Reading a nanobody interface on an acyl carrier protein

The surface in question is a strip of two helices and the loop leading into one of them. Greasy side chains run along its middle, and acidic ones crowd its edges. It belongs to the acyl carrier protein of Lactobacillaceae, a small protein that carries growing fatty acid chains during their synthesis. What does such a surface ask of a binder? The binder here is a nanobody, a single antibody domain that reaches its target mainly through three loops, CDR1, CDR2 and CDR3. Every structure and every outcome below is a computer prediction; nothing has been measured, and whether any of these designs really binds is unknown.

Target sequence, acyl carrier protein: MTRAEIFDKIADIIADRFETDRDQINEQLNFKKDLDADSIDFVEFVLELEDTFNAEISDEDAEKLMTVGEVVDYIVAHQTEDK

Starting nanobody sequence: QVQLVESGGGLVQAGGSLRLSCAASGISSSKILMAWYRQDPGKQRALVARIVFISGTDYDDSVKGRFTISRDNAKNTVHLQMNSLKPEDTAVYYCNAYDFREREDYWGQGTQVTVSS

In silico complex, binder last:
């Protein structure tokens, strides 16, 4: 997947899960500061990322993901093999 | 089989401390929330403290600054350090684990905490 496709998928998940307008979602958006996400909401988001992108996101790595851009960069860097 | 084994409850004088521990076994998921709940007679279980990931903690307002939840992921063990205990803290305390993948809650048998004046 391209980085743009990854961003679009992540943004759609965020818009639905956090009830946020799609056009308000950019790479600088902070889950804690801007979305007031609680820890349960964030774990569920991380699990949806794992399922959507066929990835494993460790607890250590997940705890470091503060912004949408950081999530996009993580998925880009940890993509499973593209054929 | 998932099992939660609680320990550390008992009788303590007001102002004292207890440390509750809960060891979880048989959990295969990598995404587990662990928590402590309390139950008063005739009421539903109420959240006292929860921890997600390594250090994502939440506390009930009544225990903030007195109780600390911590987790040892290597042992799937959670602890509740209970300081400055008050008679109002008297309850049965339950360890809870929530498996986000299986969407299953697991509960310990409960441990009695009694704080005497």
């Amino acid at each position: 997947m391209t980085r743009a496709e990854i961003f679009d998928k992540i943004a759609d998940i965020i818009a639905d899960r956090f009830e946020t307008d799609r056009d308000q979602i950019n790479e600088q958006l902070n889950f804690k500061k801007d979305l007031d996400a609680d820890s349960i909401d964030f774990v569920e988001f991380v699990l949806e990322l794992e399922d959507t992108f066929n990835a494993e996101i460790s607890d250590e790595d997940a705890e470091k993901l503060m912004t949408v851009g950081e999530v996009v960069d993580y998925i880009v860097a940890h993509q499973t093999e593209d054929k | 089989q998932v099992q939660l084994v609680e320990s550390g409850g008992g009788l303590v004088q007001a102002g004292g401390s207890l440390r509750l521990s809960c060891a979880a076994s048989g959990i295969s998921s990598s995404k587990i929330l662990m928590a402590w709940y309390r139950q008063d007679p005739g009421k539903q279980r109420a959240l006292v403290a929860r921890i997600v990931f390594i250090s994502g903690t939440d506390y009930d307002d009544s225990v903030k600054g007195r109780f600390t939840i911590s987790r040892d992921n290597a042992k799937n063990t959670v602890h509740l350090q209970m300081n400055s205990l008050k008679p109002e803290d008297t309850a049965v305390y339950y360890c809870n684990a929530y498996d986000f993948r299986e969407r299953e809650d697991y509960w310990g048998q409960g441990t009695q905490v009694t704080v005497s004046s």

Residues are numbered sequentially along each chain, not by an antibody scheme.

How does the starting design sit on this surface? In CDR3, the binder's Phe100 lies among the target's Ile40, Val43, Glu44 and Leu47, while its neighbor Arg101 forms salt bridges with the target's Glu50 and Asp51. In CDR1, Lys31 pairs with the target's Glu50 and Asp59, and Leu33 rests on Ile40. In CDR2, Phe53 covers a patch that includes the target's Phe42, Val43 and Ala62, and Ser55 and Gly56 hydrogen-bond to Glu63. This design is the first baseline. Each variant is compared with the best design so far, and replaces it only if it is predicted to do better.

1. What happens if two large aromatic side chains, one in CDR2 and one in CDR3, are both replaced, by F53N and F100I? The variant underperforms the baseline in silico by a wide margin, and the baseline stays. Phe53 had covered the target's Phe42, Val43 and Ala62, along with the edges of Asp59 and Glu63; Phe100 had sat among Ile40, Val43, Glu44 and Leu47. The model finds no reliable position for either replacement. One likely factor is that asparagine is polar and suits a greasy patch poorly, but the two mutations came together, so the blame can't be divided.

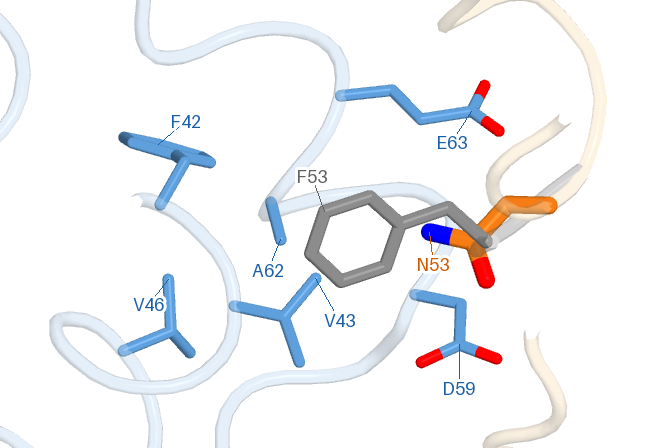
Close-up of F53N, with the old side chain in gray, the new one in orange and the target's Phe42, Val43, Val46, Asp59, Ala62 and Glu63 in blue. The close-ups each come from a single predicted structure, whose polar contacts are dashed; the text counts only contacts that most of the models share.

2. Can tyrosine stand in for the two basic residues that face the target's acidic edge, through K31Y in CDR1 and R101Y in CDR3? This variant is predicted to weaken binding, so the baseline is unchanged. Lys31 had formed salt bridges with the target's Glu50 and Asp59, and its side chain had hydrogen-bonded to the backbone of Ile57. Arg101 had paired with Glu50 and Asp51, and both residues had also touched Leu47. Neither tyrosine is placed with any certainty. Tyrosine is uncharged, so the probable cost is the loss of those charge pairs, though the pair of mutations doesn't show which loss matters more.

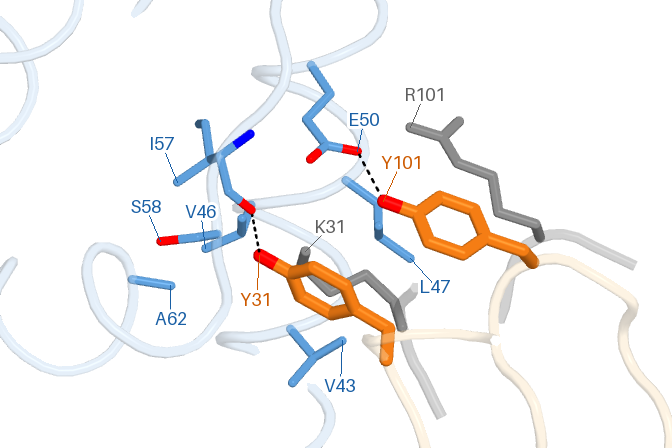
Close-up of K31Y and R101Y, with the target's Val43, Val46, Leu47, Glu50, Ile57, Ser58 and Ala62.

3. Suppose CDR1 gains one charge of each sign, a positive one through S30R and a negative one through L33D. What then? The predicted effect is strongly negative, and the baseline holds. Ser30 had only grazed the target's Asp59, whereas Leu33 had rested against Ile40. The model can't settle where either new side chain goes. An aspartate facing the greasy Ile40 looks like the poorer match, but that is an inference, since S30R was never tried alone.

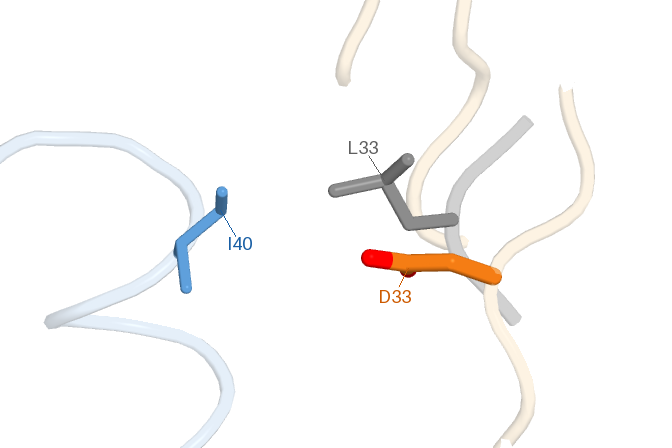
Close-up of L33D, with the target's Ile40.

4. How much shape can two greasy positions give up, if CDR2 takes I54T and CDR3 takes F100I? The variant is expected to be a weaker binder than the baseline, which therefore remains. Ile54 had lain against the target's Asp59 and Glu60, and Phe100 against Ile40, Val43, Glu44 and Leu47. Once more there is no dependable placement for the new residues. Both replacements are smaller than the originals, which may leave the surface less well covered; which of them costs more is left open.

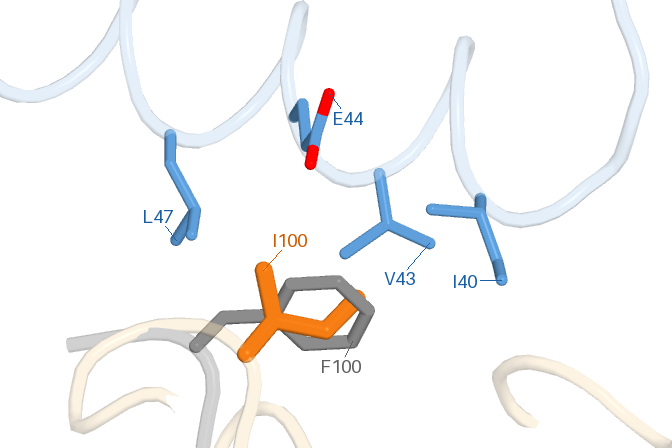
Close-up of F100I, with the target's Ile40, Val43, Glu44 and Leu47.

5. What if CDR2 takes F53Y, which keeps the ring but adds a hydroxyl, together with S55I, which swaps a small polar side chain for a greasy one? In silico the variant underperforms, and the baseline stays in place. Ser55 had held the target's Glu63 with hydrogen bonds from both its backbone and its side chain, and Phe53 had covered the patch around Phe42, Val43 and Ala62. The new contacts are too uncertain to read. Isoleucine's side chain can't hydrogen-bond, so S55I must give up one link to Glu63, a plausible part of the loss. The role of F53Y stays unclear.

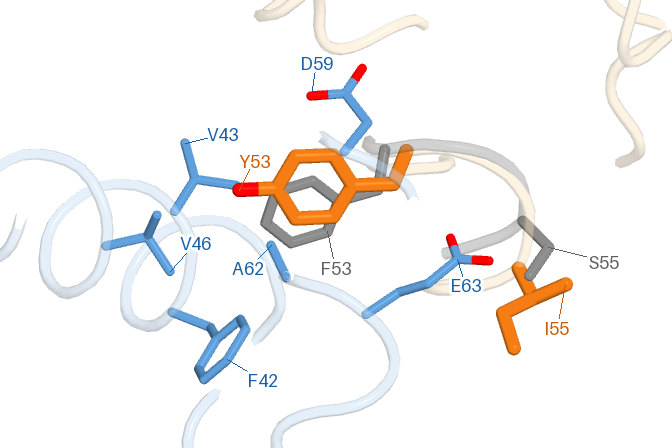
Close-up of F53Y and S55I, with the target's Phe42, Val43, Val46, Asp59, Ala62 and Glu63.

6. And if the same stretch of CDR2 takes S55T, a close relative of serine, and G56M, which puts a long side chain where there was none? This variant is predicted to strengthen binding, and it becomes the new baseline. Thr55 keeps both of serine's hydrogen bonds to the target's Glu63. Gly56 had offered only a backbone hydrogen bond to Glu63; Met56 no longer makes it, but lies against Ser39, Phe42 and Glu63. The added greasy contact is the likeliest source of the gain, although the two mutations were not separated.

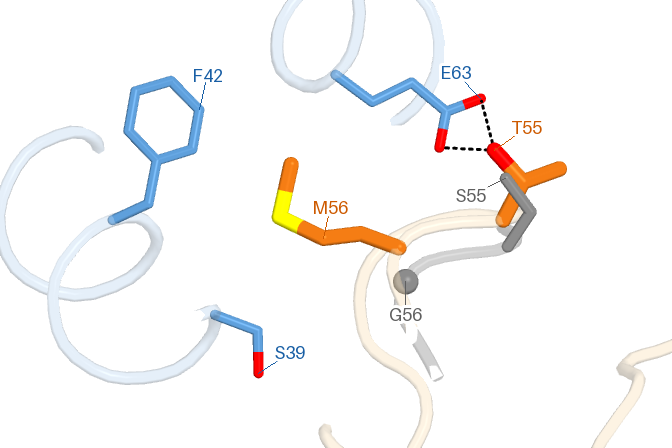
Close-up of G56M and S55T, with the target's Ser39, Phe42 and Glu63.

7. Does one extra carbon matter at the end of CDR2, where D58E lengthens the side chain but keeps its charge? Hardly: the variant is predicted to perform about as well as the baseline, which is kept. Asp58 had hydrogen-bonded to the target's Ser39. Glu58 still does, and it also hydrogen-bonds to that residue's backbone and touches Asp38. Those extra contacts bring no predicted benefit, perhaps because the added reach also brings a negative charge up to the target's own Asp38.

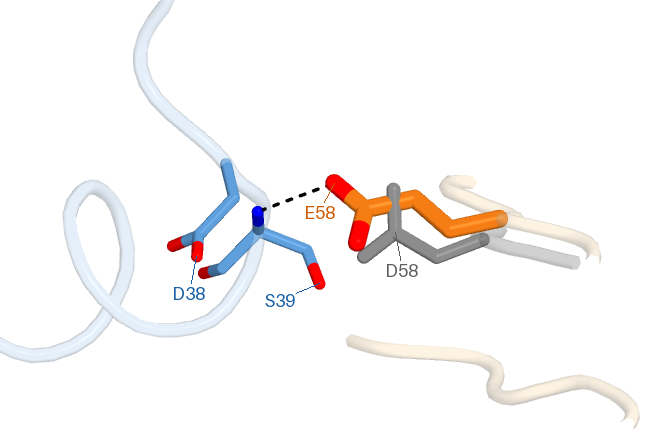
Close-up of D58E, with the target's Asp38 and Ser39.

8. Would an aromatic ring do more than a branched chain at the tip of CDR2, as I54F tests? No real difference is predicted, and the baseline stays. Ile54 touches the target's Asp59, Glu60 and Glu63, and its backbone hydrogen-bonds to Glu63. Phe54 does all of this too, while the neighboring Thr55 now also rests against Glu63. With the contacts nearly identical, an even result is what one would expect; both side chains are large and apolar.

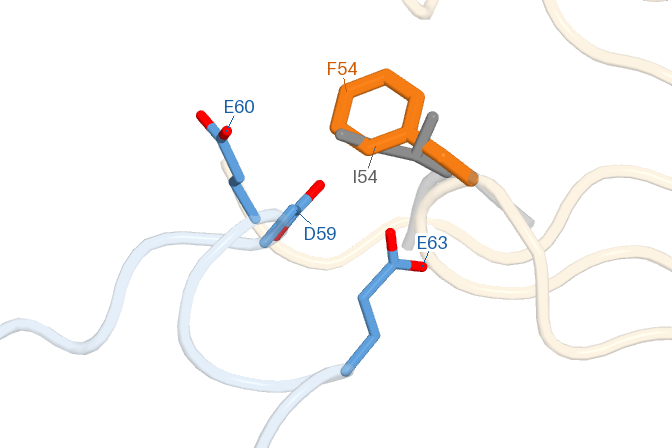
Close-up of I54F, with the target's Asp59, Glu60 and Glu63.

9. What follows from pairing V52I, a slightly larger greasy residue in CDR2, with F100H, a smaller and more polar ring in CDR3? The predicted effect is negative, so the baseline is not replaced. Ile52 keeps valine's contacts with the target's Ser39 and Val43. His100 gains a hydrogen bond to Glu44 but no longer touches Ile40, and Met56 picks up a backbone hydrogen bond to Glu63. The changed contacts point toward F100H, whose more polar ring may suit this greasy spot less well, but V52I is not cleared.

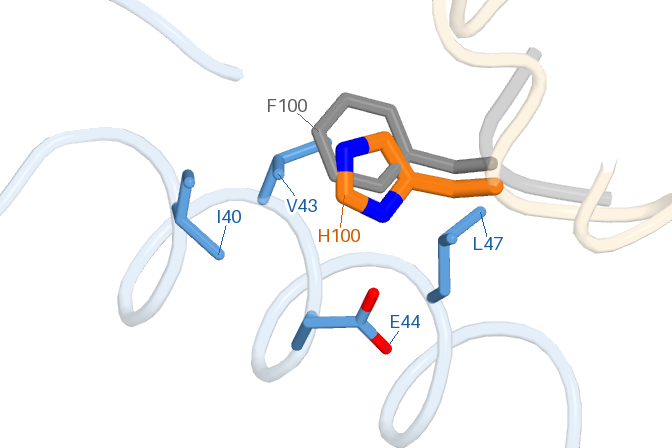
Close-up of F100H, with the target's Ile40, Val43, Glu44 and Leu47.

10. What if CDR2 receives a bulky ring through V52Y, and swaps a charge for a greasy chain through D58L? The variant is expected to bind less well than the baseline, which carries on. Tyr52 touches the same target residues as valine did, Ser39 and Val43. Leu58 has no lasting contact, so the hydrogen bond to Ser39 is gone. Nearby, the binder's Arg50 leaves Ile40 and Met56 leaves Ser39. Leucine's side chain can't replace aspartate's hydrogen bond, which may explain part of the drop; tyrosine's bulk could account for the rest.

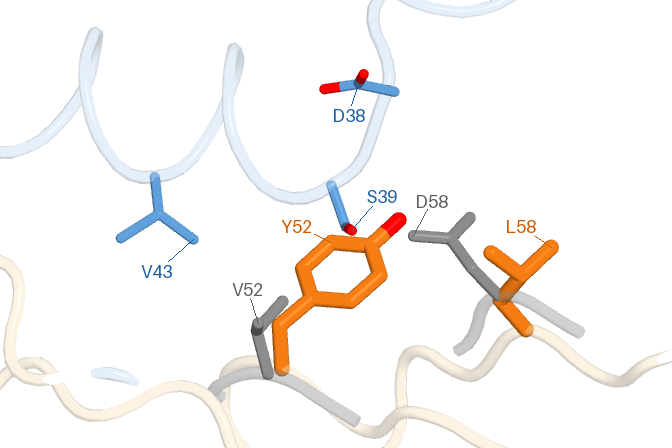
Close-up of V52Y and D58L, with the target's Asp38, Ser39 and Val43.

11. The target is rich in acid, so how does a positive charge in CDR2 fare, with F53R, alongside the mild swap L33M in CDR1? Far below the baseline in silico, and the baseline stands. Phe53 had covered the target's Phe42, Val43, Val46 and Ala62 as well as Asp59 and Glu63, while Leu33 had rested on Ile40. Neither new residue is placed reliably. Arginine might have paired with the two acids, yet a charged group is a poor substitute over the greasy part of the patch, which is the more probable trouble. The share due to L33M is unknown.

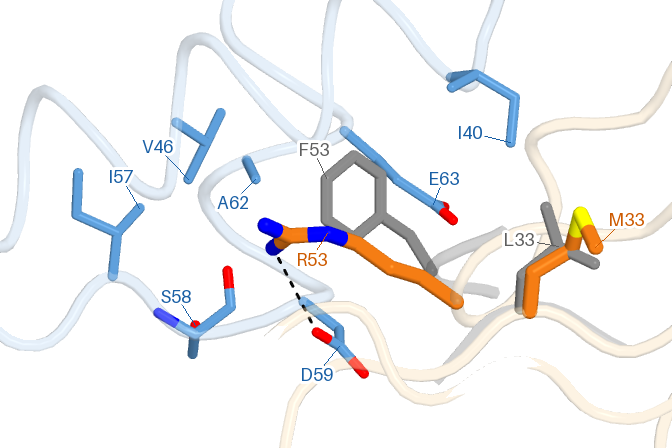
Close-up of F53R and L33M, with the target's Ile40, Val46, Ile57, Ser58, Asp59, Ala62 and Glu63.

12. Could two neighboring tyrosines serve in CDR3, through F100Y and R101Y? They are predicted to weaken binding, and the baseline remains. Tyr100 still reaches the target's Val43 and Leu47 but loses Ile40 and Glu44. Tyr101 makes no stable contact, so arginine's salt bridges with Glu50 and Asp51 disappear. The damage spreads: the binder's Lys31 loses its salt bridge with Glu50, and Val52 its contact with Val43. The lost charge pairs are a reasonable suspect, but they can't be separated from the change at position 100.

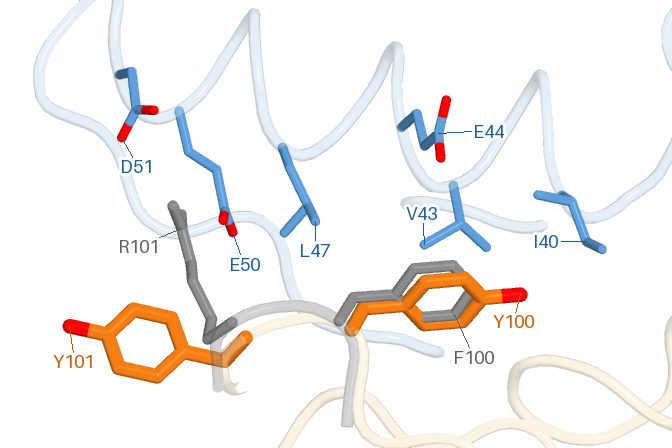
Close-up of F100Y and R101Y, with the target's Ile40, Val43, Glu44, Leu47, Glu50 and Asp51.

13. If a positive charge is useful in CDR3, can it move one place along, with F100R and R101S? The variant underperforms in silico, leaving the baseline as it was. Arg100 does find a partner, forming a salt bridge with the target's Asp59, and it touches Val43 and Leu47. Ser101, however, reaches nothing lasting. Leu33 shifts from Ile40 to Val43, Tyr98 gains a hydrogen bond to Glu44, and Lys31 loses both Leu47 and its salt bridge with Asp59. One charge pair seems to have been bought at the expense of others, with no net gain.

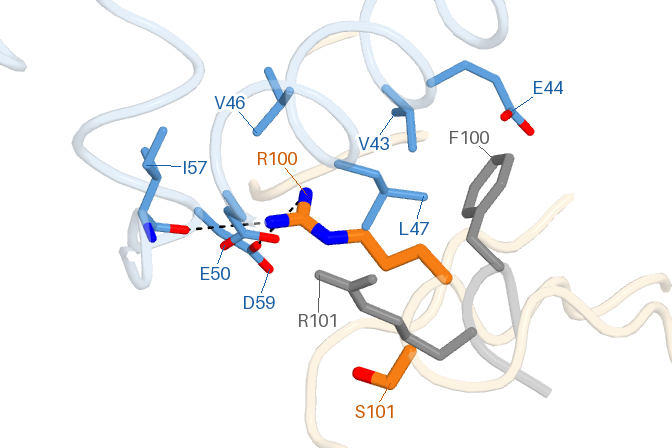
Close-up of F100R and R101S, with the target's Val43, Glu44, Val46, Leu47, Glu50, Ile57 and Asp59.

14. What does a single mutation in the middle of CDR2, V52Q, reveal? It is predicted to weaken binding severely, and the baseline is kept. Val52 had rested against the target's Ser39 and Val43, and the model gives glutamine no trustworthy position there. Since nothing else changed, the loss belongs to this position alone. Glutamine is longer and polar, so it probably fits less well beside Val43, though the contacts can't show how the damage arises.

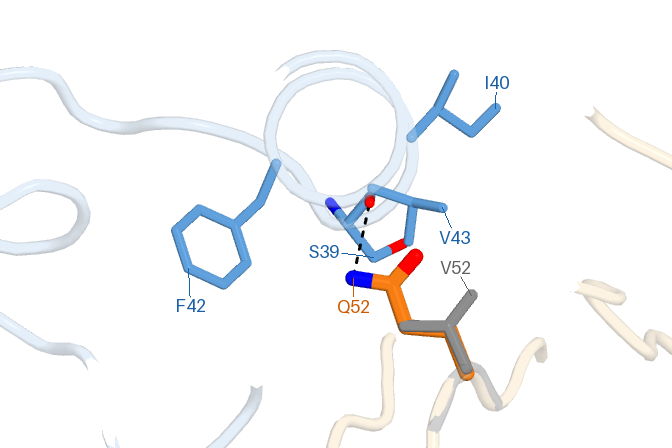
Close-up of V52Q, with the target's Ser39, Ile40, Phe42 and Val43.

15. How does the interface respond to T55Y in CDR2 and F100D in CDR3, a larger ring in one loop and a negative charge in the other? The predicted effect is negative; the baseline does not change. Tyr55 keeps the backbone hydrogen bond to the target's Glu63 and lies against that residue, but the side-chain hydrogen bond is lost. Asp100 still touches Val43, Glu44 and Leu47, yet not Ile40. Leu33 gains Val43, and Met56 gains a backbone hydrogen bond to Glu63. The clearest problem is that Asp100 sits close to Glu44, where like charges repel, though T55Y may contribute.

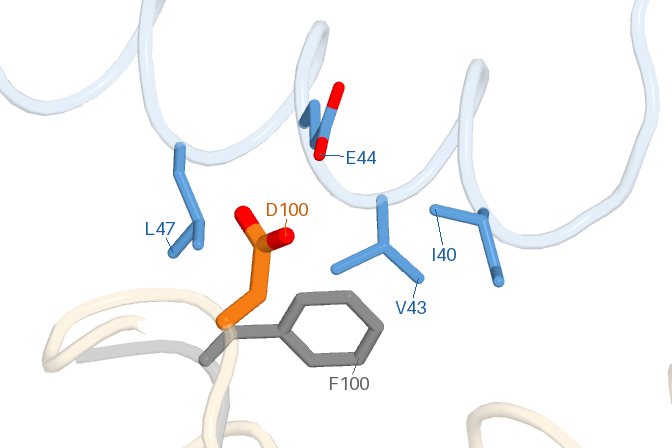
Close-up of F100D, with the target's Ile40, Val43, Glu44 and Leu47.

16. What if the ring at position 53 gives way to a smaller greasy chain, F53L, while D58E returns beside it in CDR2? This variant outperforms the baseline in silico and takes its place. The contacts would not have suggested it: Leu53 touches the target's Val43, Asp59 and Glu63 but gives up Phe42, Val46 and Ala62, and Glu58 has no steady partner. D58E made almost no difference alone, so the gain points to F53L or to the combination. Leucine at least keeps the position apolar; why it should be better than phenylalanine, the contacts don't say.

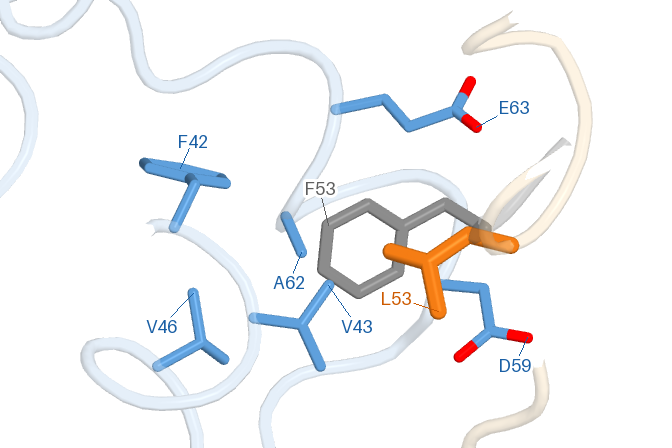
Close-up of F53L, with the target's Phe42, Val43, Val46, Asp59, Ala62 and Glu63.

17. Can a residue that touches nothing matter, as when S29G removes a small side chain from CDR1? It can, by this prediction: the variant is expected to be a stronger binder, and it becomes the baseline. Ser29 had no steady contact with the target, and Gly29 merely grazes Asp59. The larger change is next door, where the backbone of Lys31 now hydrogen-bonds to Asp59, while the binder's Lys75, outside the three loops, loses its salt bridge with that same residue. Glycine's lack of a side chain may let the loop settle closer, but this is a tentative reading.

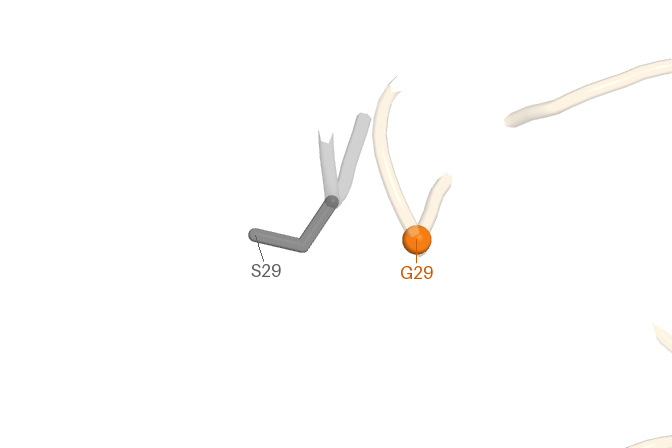
Close-up of S29G, where no target residue is close enough to be drawn.

18. What remains if CDR1 loses its lysine through K31G, and CDR3 trades its ring for a flexible chain through F100M? Much less, according to the model: the variant falls far short of the baseline, which stays. Lys31 had touched the target's Leu47, bonded to the backbone of Ile57 and held Asp59 by both a salt bridge and a backbone hydrogen bond. Gly31 just brushes Val43 and Leu47. Met100 keeps Val43 and Glu44 but loses Ile40. New contacts appear, from Ser30 to Glu50, Leu53 to Ala62 and Arg71 to Asp59, without making up the difference. Losing lysine's charge is a likely cause, with F100M a possible partner in it.

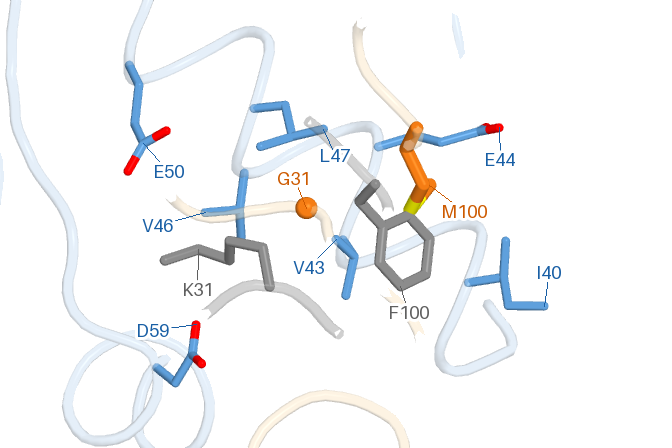
Close-up of K31G and F100M, with the target's Ile40, Val43, Glu44, Val46, Leu47, Glu50 and Asp59.

The best design overall is therefore the baseline that came out of S29G. It carries S29G, F53L, S55T, G56M and D58E, and is predicted to be a far stronger binder than the starting nanobody.

Final nanobody sequence: QVQLVESGGGLVQAGGSLRLSCAASGISGSKILMAWYRQDPGKQRALVARIVLITMTEYDDSVKGRFTISRDNAKNTVHLQMNSLKPEDTAVYYCNAYDFREREDYWGQGTQVTVSS

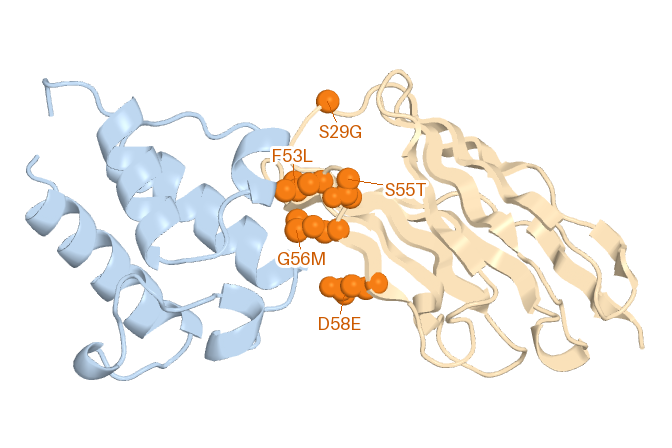
The whole final complex, with the target in pale blue, the binder in pale orange and the side chains that differ from the start as orange spheres.

What, then, does this target want from a binder? The predictions favor greasy side chains over the middle of the surface and positive charge at its acidic edge.

In CDR3, they favor keeping Phe100 against the target's Ile40, Val43 and Glu44. Isoleucine, histidine, tyrosine, arginine, aspartate and methionine all appeared in losing variants, though always with a second mutation. Beside it, Arg101 is best kept for its salt bridge with Glu50; tyrosine and serine both lost, again in company. In CDR1, Lys31 serves Asp59 and the backbone of Ile57, and neither tyrosine nor glycine replaced it successfully. Leu33 belongs against Ile40, with the same caution about paired changes.

In CDR2, position 52 calls for a small greasy residue, and the evidence against glutamine is direct. Position 53 favors an apolar side chain, with leucine predicted to do better than phenylalanine, while asparagine, tyrosine and arginine all sat in losing variants. Position 54 accepts isoleucine or phenylalanine equally. At position 55, a small side chain with a hydroxyl can hold Glu63 twice, and methionine at 56 adds greasy contact, though these two gains were seen only together. Position 58 tolerates aspartate or glutamate.

What is best avoided? Negative charge near Glu44, polar groups over the greasy patches, and trades that give up Lys31 or Arg101 for a new contact elsewhere. S29G adds a last lesson: a residue with no contact of its own can still be worth changing for what it does to its neighbors. All of this is what the model expects, and only experiment can show whether it holds.